Exposed strand edges pose a chemical problem for a binder: their backbone groups are already satisfied by water, and the side chains around them mix oily surfaces with charges. A partner has to replace the hydrogen bonds it displaces and cover the nonpolar patches without stranding a polar group. The site here belongs to an imm11 family protein from Corallococcus, possibly a single domain of it, and the binder is a 68-residue miniprotein. Every structure and outcome below is a model's computed view of the interface, and none is a laboratory measurement.

Target sequence: MNAPYPMSPQWPDRRALYDFQSNTLSLLIISRRCRDVLESGHHANIEFLPVTLLDHRGKVASPSYFIANIQGAVDCMDLERSIFRPEPLKPSTFASCSRLVLRDDRIPEDVELFRLSNGPTTYILKQSLKERLEAAGIQGAAFIPEHEYNSALY

Starting binder: HRSRRYSRYNDDDDDDDDDYDNYLIRPYPQDNDISRIETYRRGDYEYIDLYNRDGNVVARYRRRRRDQ

The two are predicted to dock like this:
């Protein structure tokens, strides 16, 4: 079993501290060491908002986490080859996407992490950054290849 | 409809070791998933509290208000 889930709340007093903290708000909440890796290369402009994580008792679990607010988006979705359901009120964006195909010729050469303009909160990273994150032992997230993406599953 | 996988071209193309350049980030599920945000002001600061689904504050940040 390789699941990185925290221990049962019944046993330990402390929150498991992954480098990526999960949420249902589509935020990137990351540790300082993850931030350091992100800042080691070229990326879209990112505003880092410091966040203090709290444990189950309301005590500080870590003062060293950040919301990574990636500013801007890249218009690189291939709408003819992708399979998606458009948002009813904004058809250029998808409500769901079962096959994502990106046009690499629309991605700036010097950007390793960005938002997809057609996916309301979809974060794309390049293989070079993925490799640096893995080499640094960053935990708490999967990196899903473009061709394996299905928004219903991930 | 033919598959867009590289079964035909991967075997004949020497560039296969660079096939995947783009990835999506998916955090693993965790116990204290943040599901709600509340903002408020107190003194010179703006606060943002992040709540889990049980209504507990599990993260917090503050910033100094700009000169107003």

In the starting model, the binder's first strand, around N22 to R26, pairs with the target's backbone on both sides, along Y123 to L125 and A142 to E146. The following binder loop passes over target S22 to L25, and the fourth strand pairs with target T52 and L54. Each variant is made from the best design so far and compared with it.

The first variant, R26L in the binder's first strand, comes out level in the prediction. Arginine hydrogen-bonds to the backbone of target L153 and Y154. Leucine cannot, but it packs against target I144 and Y154 and preserves the main-chain bond to A142. Nonpolar contact seems an even exchange for the polar bonds, and the starting design stays.

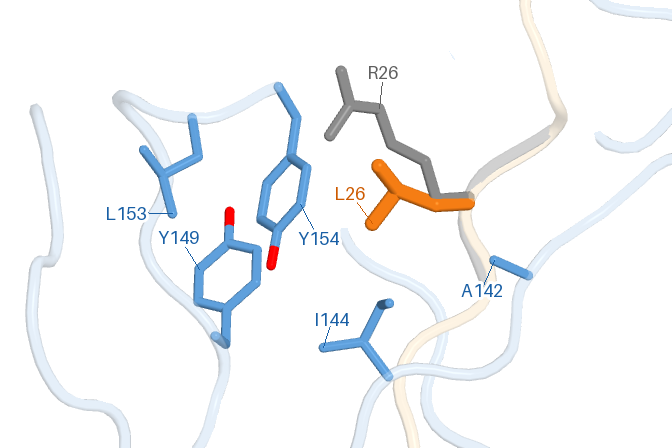
R26L near target A142, I144 and Y154, with the old side chain gray, the new one orange and target residues blue. Throughout, dashed lines are the polar contacts of just the one model drawn; only those that persist from model to model count as bonds in the text.

L24W, in the same strand, brings no predicted change either. Leucine lies against target L100, T122, I124 and Y149. Tryptophan keeps T122 and Y149 but trades L100 and I124 for I144 and Y154, so the larger ring appears to move the packing without improving it.

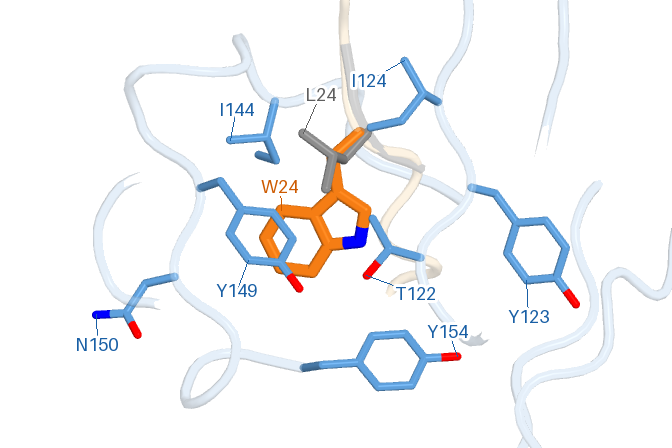
L24W beside target T122, I124, I144, Y149 and Y154.

In the binder's loop, N32W ties with the starting design. Asparagine only grazes target S22 and H56, whereas tryptophan rests on R15 and L17. An indole suits both an arginine and a leucine as neighbors, yet this added contact earns nothing.

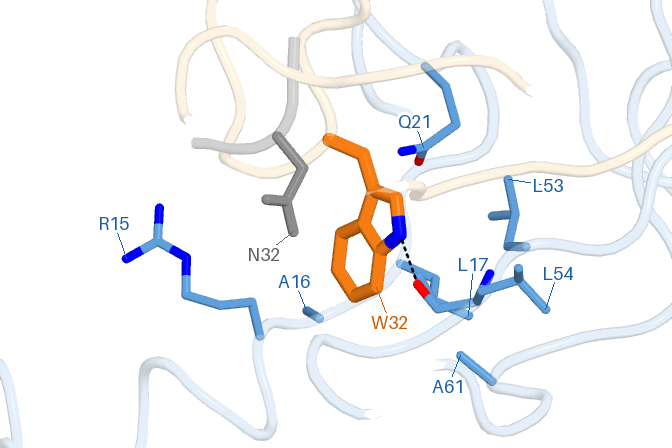
N32W with target R15, L17 and Q21.

The loop replacement P29M also leaves the prediction about where it was. Proline hardly reaches target S22, and methionine merely brushes S22 and W11. Neither offers much nonpolar contact to the target.

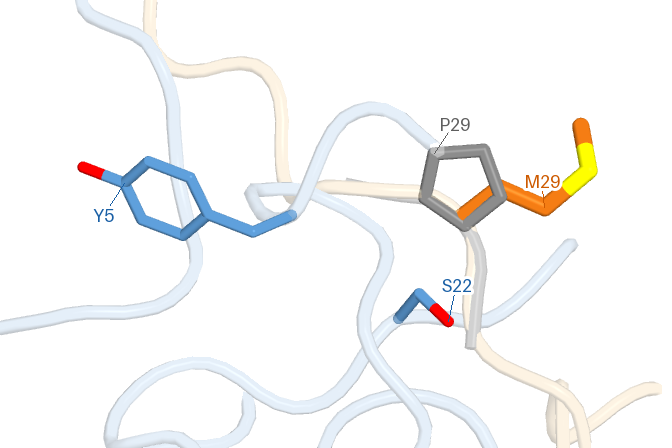
P29M near target Y5 and S22.

A59D, in the fourth strand, is neither superior nor inferior by the score. Alanine's contact with target L53 gives way to packing on T52 and a hydrogen bond to its backbone. That polar partner may offset the cost of bringing a carboxylate to the interface.

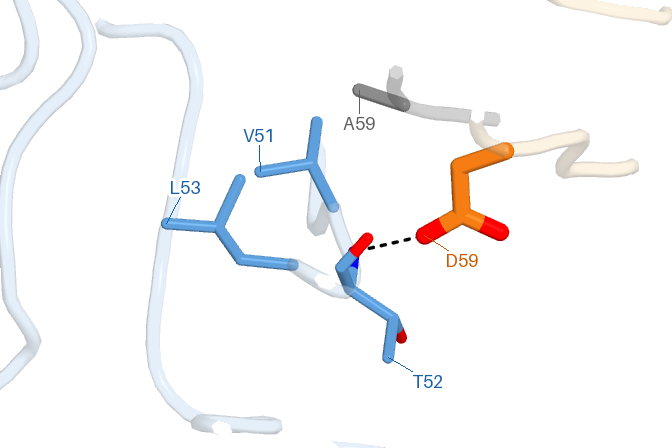
A59D beside target V51, T52 and L53, with the old binder laid onto the new pose.

Back in the loop, N32Y yields no predicted gain or loss. Tyrosine reaches target L17, which asparagine does not, while binder D33 stops packing on target S22. As with tryptophan, an aromatic ring finds a surface here without any evident benefit.

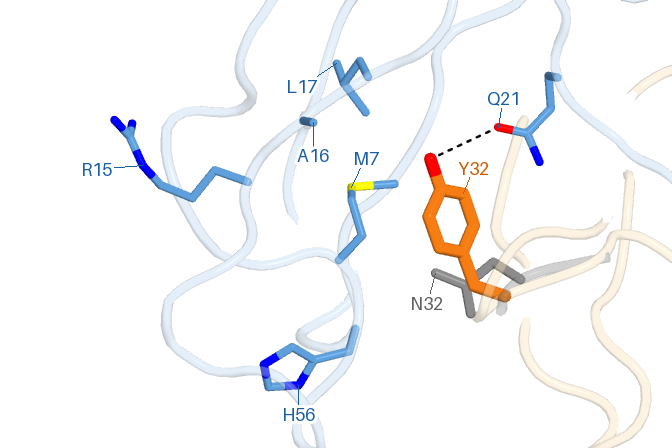
N32Y among target R15, L17 and H56.

N32E likewise comes out even. Glutamate makes no lasting contact with the target, not even asparagine's faint ones. With amide, aromatic and acidic side chains all equivalent, this position probably contributes little.

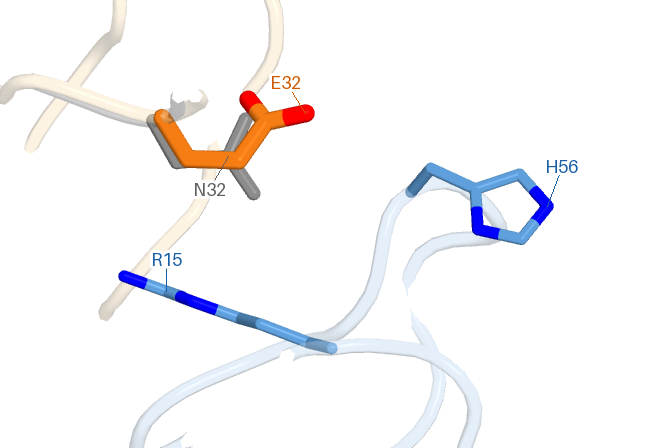
N32E near target R15 and H56.

With A59H, the prediction again holds steady. Histidine extends alanine's contact with target L53 to V51, T52 and Y65, and hydrogen-bonds to the L53 backbone. The contacts do not explain why this richer fit brings no advantage, and the starting design remains the best so far.

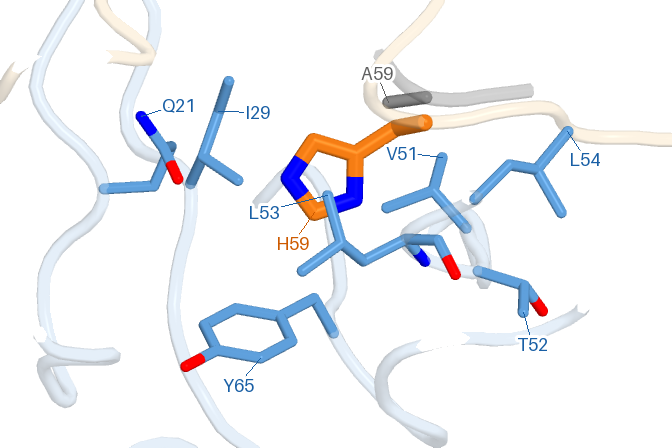
A59H among target V51, T52, L53 and Y65.

L50F, in the binder's third strand, produces a large predicted gain. Leucine falls almost short of target V51 and I67, while phenylalanine packs against I67. A longer, rigid, nonpolar side chain plausibly closes a gap over this hydrophobic patch. Binder I37 loses contact with target L25 and binder R26 loses its bond to the Y154 backbone, so the visible changes are modest for such a result; the ring may also help organize the binder itself. F50 is carried forward.

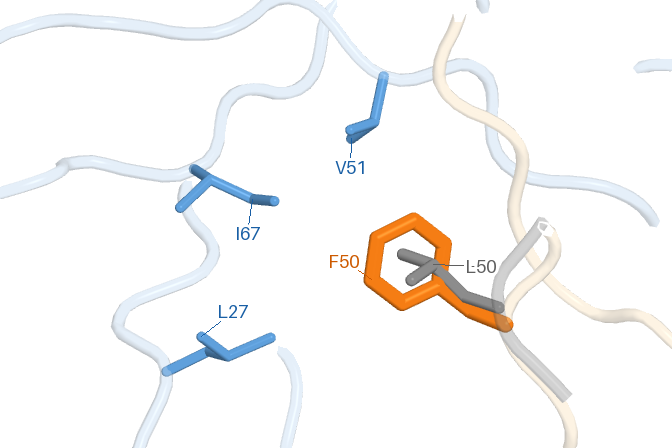
L50F facing target L27, V51 and I67.

On this new background, the loop replacement Y28F makes no appreciable difference to the prediction. Both rings lie on target G140, A141 and A142, and the main-chain bond to G140 persists. The hydroxyl appears dispensable.

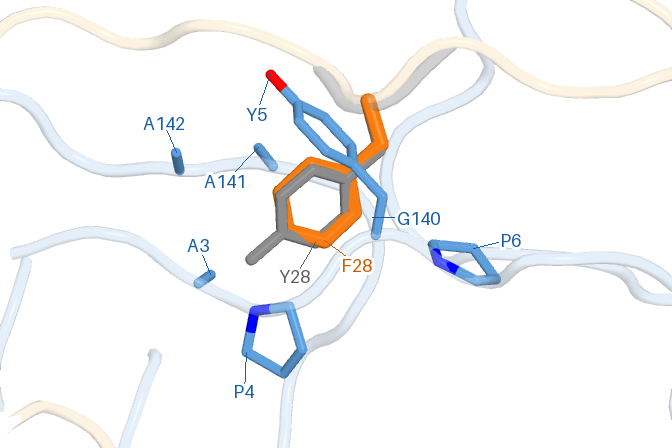
Y28F against target G140, A141 and A142.

R60Q, in the fourth strand, draws level with the best design so far. Arginine and glutamine both engage target T52 through a backbone hydrogen bond, which does not require a positive side chain.

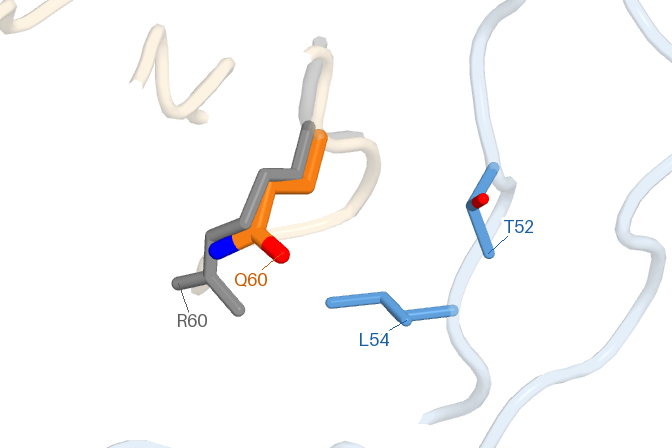
R60Q alongside target T52 and L54.

F50Y, in the third strand, comes out far behind in the prediction. The ring still packs on target I67, but now carries a hydroxyl toward a nonpolar area, where it may shed water without finding a partner. Elsewhere, binder D21 loses a salt bridge to target K126, and binder D33 and I34 lose bonds to the target backbone at N23 and S22. The hydroxyl that seems immaterial at position 28 is costly here, and phenylalanine stays.

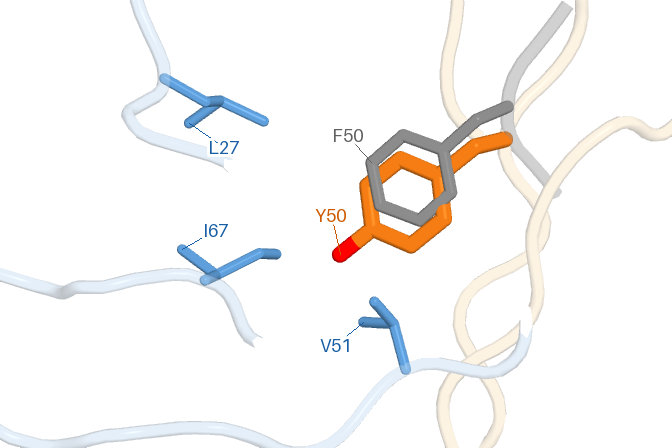
F50Y facing target L27, V51 and I67.

R60Y is about equal to the best design so far by the score. Tyrosine retains the backbone bond to target T52 and adds packing on T52 and L54, to no apparent effect. This variant loses the same bonds at binder D21, D33 and I34 as F50Y does, which suggests that those losses alone do not account for that variant's fall.

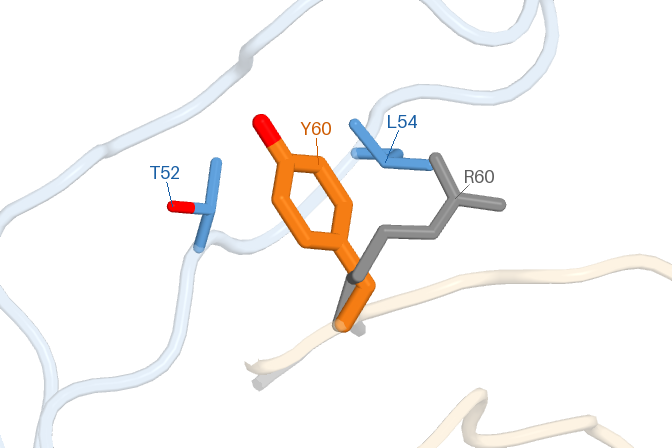
R60Y alongside target T52 and L54.

Returning to the first strand, R26M gives an essentially unchanged prediction. On this background arginine packs on target I144 and bonds through its main chain to A142, and methionine does the same. Together with the leucine result, this implies that the charge is unnecessary.

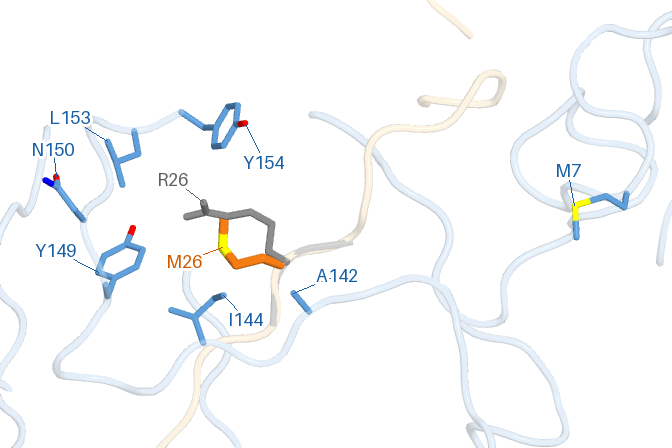
R26M near target A142, I144 and Y154.

D33T, in the loop, is superior by the score. Threonine keeps aspartate's hydrogen bond to target S22 and its packing on S22 and N23, though the bond to the N23 backbone goes. The loop's other contacts adjust: binder D31 forms a salt bridge with target R14, Y28 gains a backbone bond to target S22, and Q30 loses some contact. A neutral, branched side chain may be cheaper to remove from water and may steady the loop. T33 joins F50 in the best design so far.

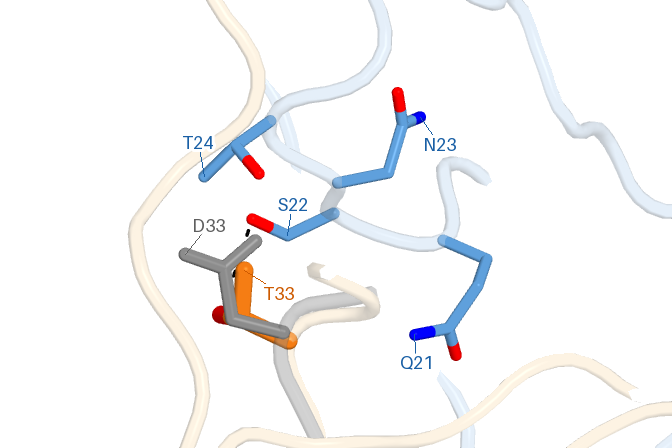
D33T beside target Q21, S22, N23 and T24.

The next variant combines D31Q in the loop with A59R in the fourth strand, and suffers a large predicted loss. Glutamine gives up the salt bridge to target R14 and only skims D13 and R15. Arginine still packs on target L53 but also reaches the backbone of S22. The whole pose shifts, and binder P27 and Y28 lose their contacts with target S22. The missing acid or the long new cation could each disturb the loop, and neither is tested alone, so the blame cannot be assigned. Both are dropped.

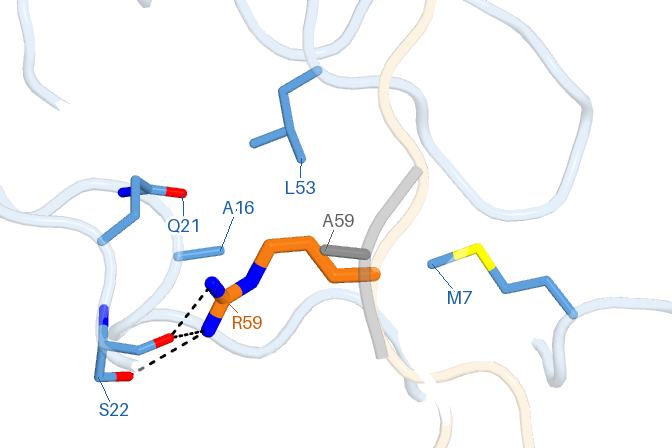
A59R near target Q21, S22 and L53, with the old binder laid onto the new pose.

Another pair, L24I in the first strand and Q30D in the loop, comes out ahead in the prediction. Isoleucine keeps leucine's packing on target L100, T122, I124 and Y149 and adds E146; its branched shape also generally suits a strand. Aspartate abandons glutamine's bonds to the backbone of target F20 and S22 and scarcely meets Y18, while binder P27 now packs on target F20. Either replacement could be responsible. The gain comes even though binder D31 loses its bridge to target R14 and F50 no longer packs on target I67, a caution against explaining earlier results by those contacts alone. Both replacements are carried forward.

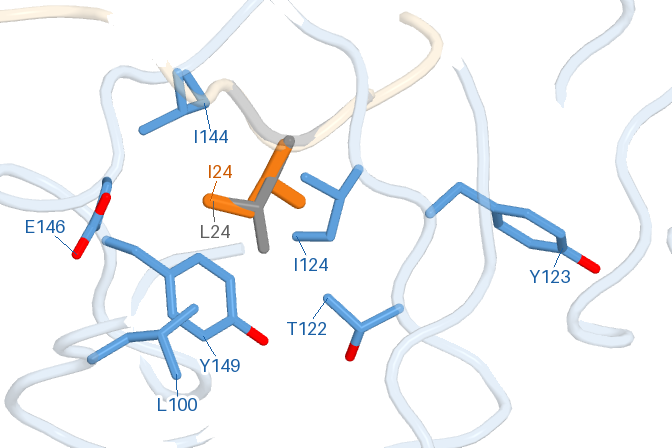
L24I among target L100, T122, I124, E146 and Y149.

N22H in the first strand, together with S35V in the second, amounts to a predicted draw. Asparagine's side-chain bonds to target D104, K126 and E146 disappear. Histidine instead packs on target I107, F114, I124 and K126 as well as L102, and the backbone bond to E146 survives. Valine, like serine, stays at the fringe of target T24 and L25. Packing may compensate for the lost polar network, although the two effects cannot be separated, and neither replacement is kept.

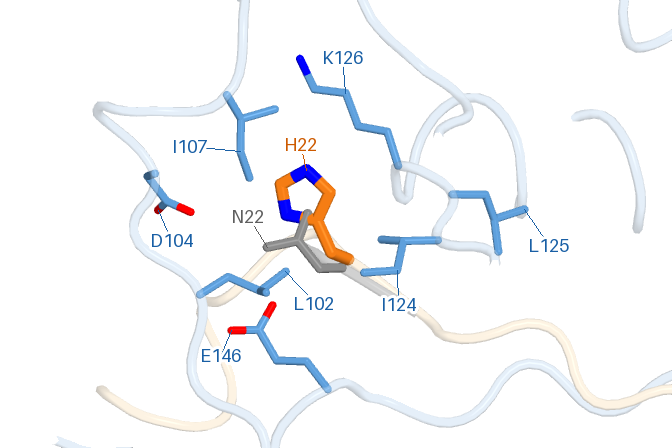
N22H among target L102, D104, I107, K126 and E146.

The best design overall carries L24I, Q30D, D33T and L50F. It is far superior to the start by the score, and its interface is predicted with confidence.

Final binder: HRSRRYSRYNDDDDDDDDDYDNYIIRPYPDDNTISRIETYRRGDYEYIDFYNRDGNVVARYRRRRRDQ

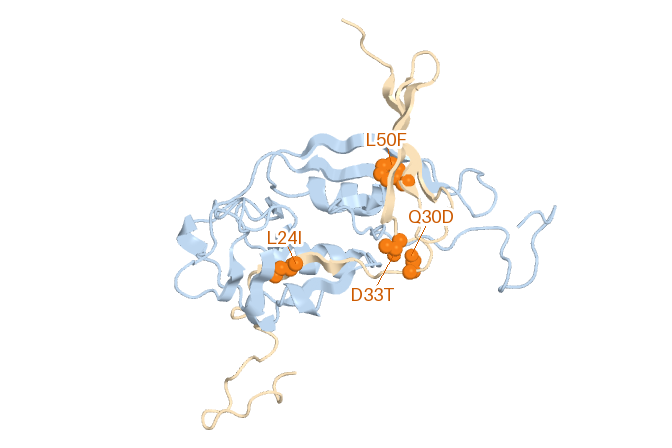
The final complex, with the target pale blue, the binder pale orange and the side chains that differ from the start as orange spheres.

The predictions favor a binder that pairs with this target's strand edges and covers the nonpolar surface beside them. The first strand carries much of the modelled interface: binder N22 bonds to target D104, K126 and E146, Y23 lies across target L125, K130 and F143, and I25 covers target F20, L28 and F143. Y23 and I25 are never varied, so their importance is inferred from contacts alone. Binder position 24 suits a branched aliphatic residue against target L100 and I124, and position 28 accepts either phenylalanine or tyrosine over target G140 to A142. Binder V58 and R60 supply backbone pairing with target L54 and T52.

The clearest predicted preferences are for phenylalanine at binder position 50, near target V51 and I67, and for small, neutral, hydrogen-bonding threonine at position 33, beside target S22. Positions 26, 32 and 60 tolerate varied side chains, and extra contact there goes unrewarded. The predictions argue against a hydroxyl on the ring at position 50, and against combining glutamine at 31 with arginine at 59.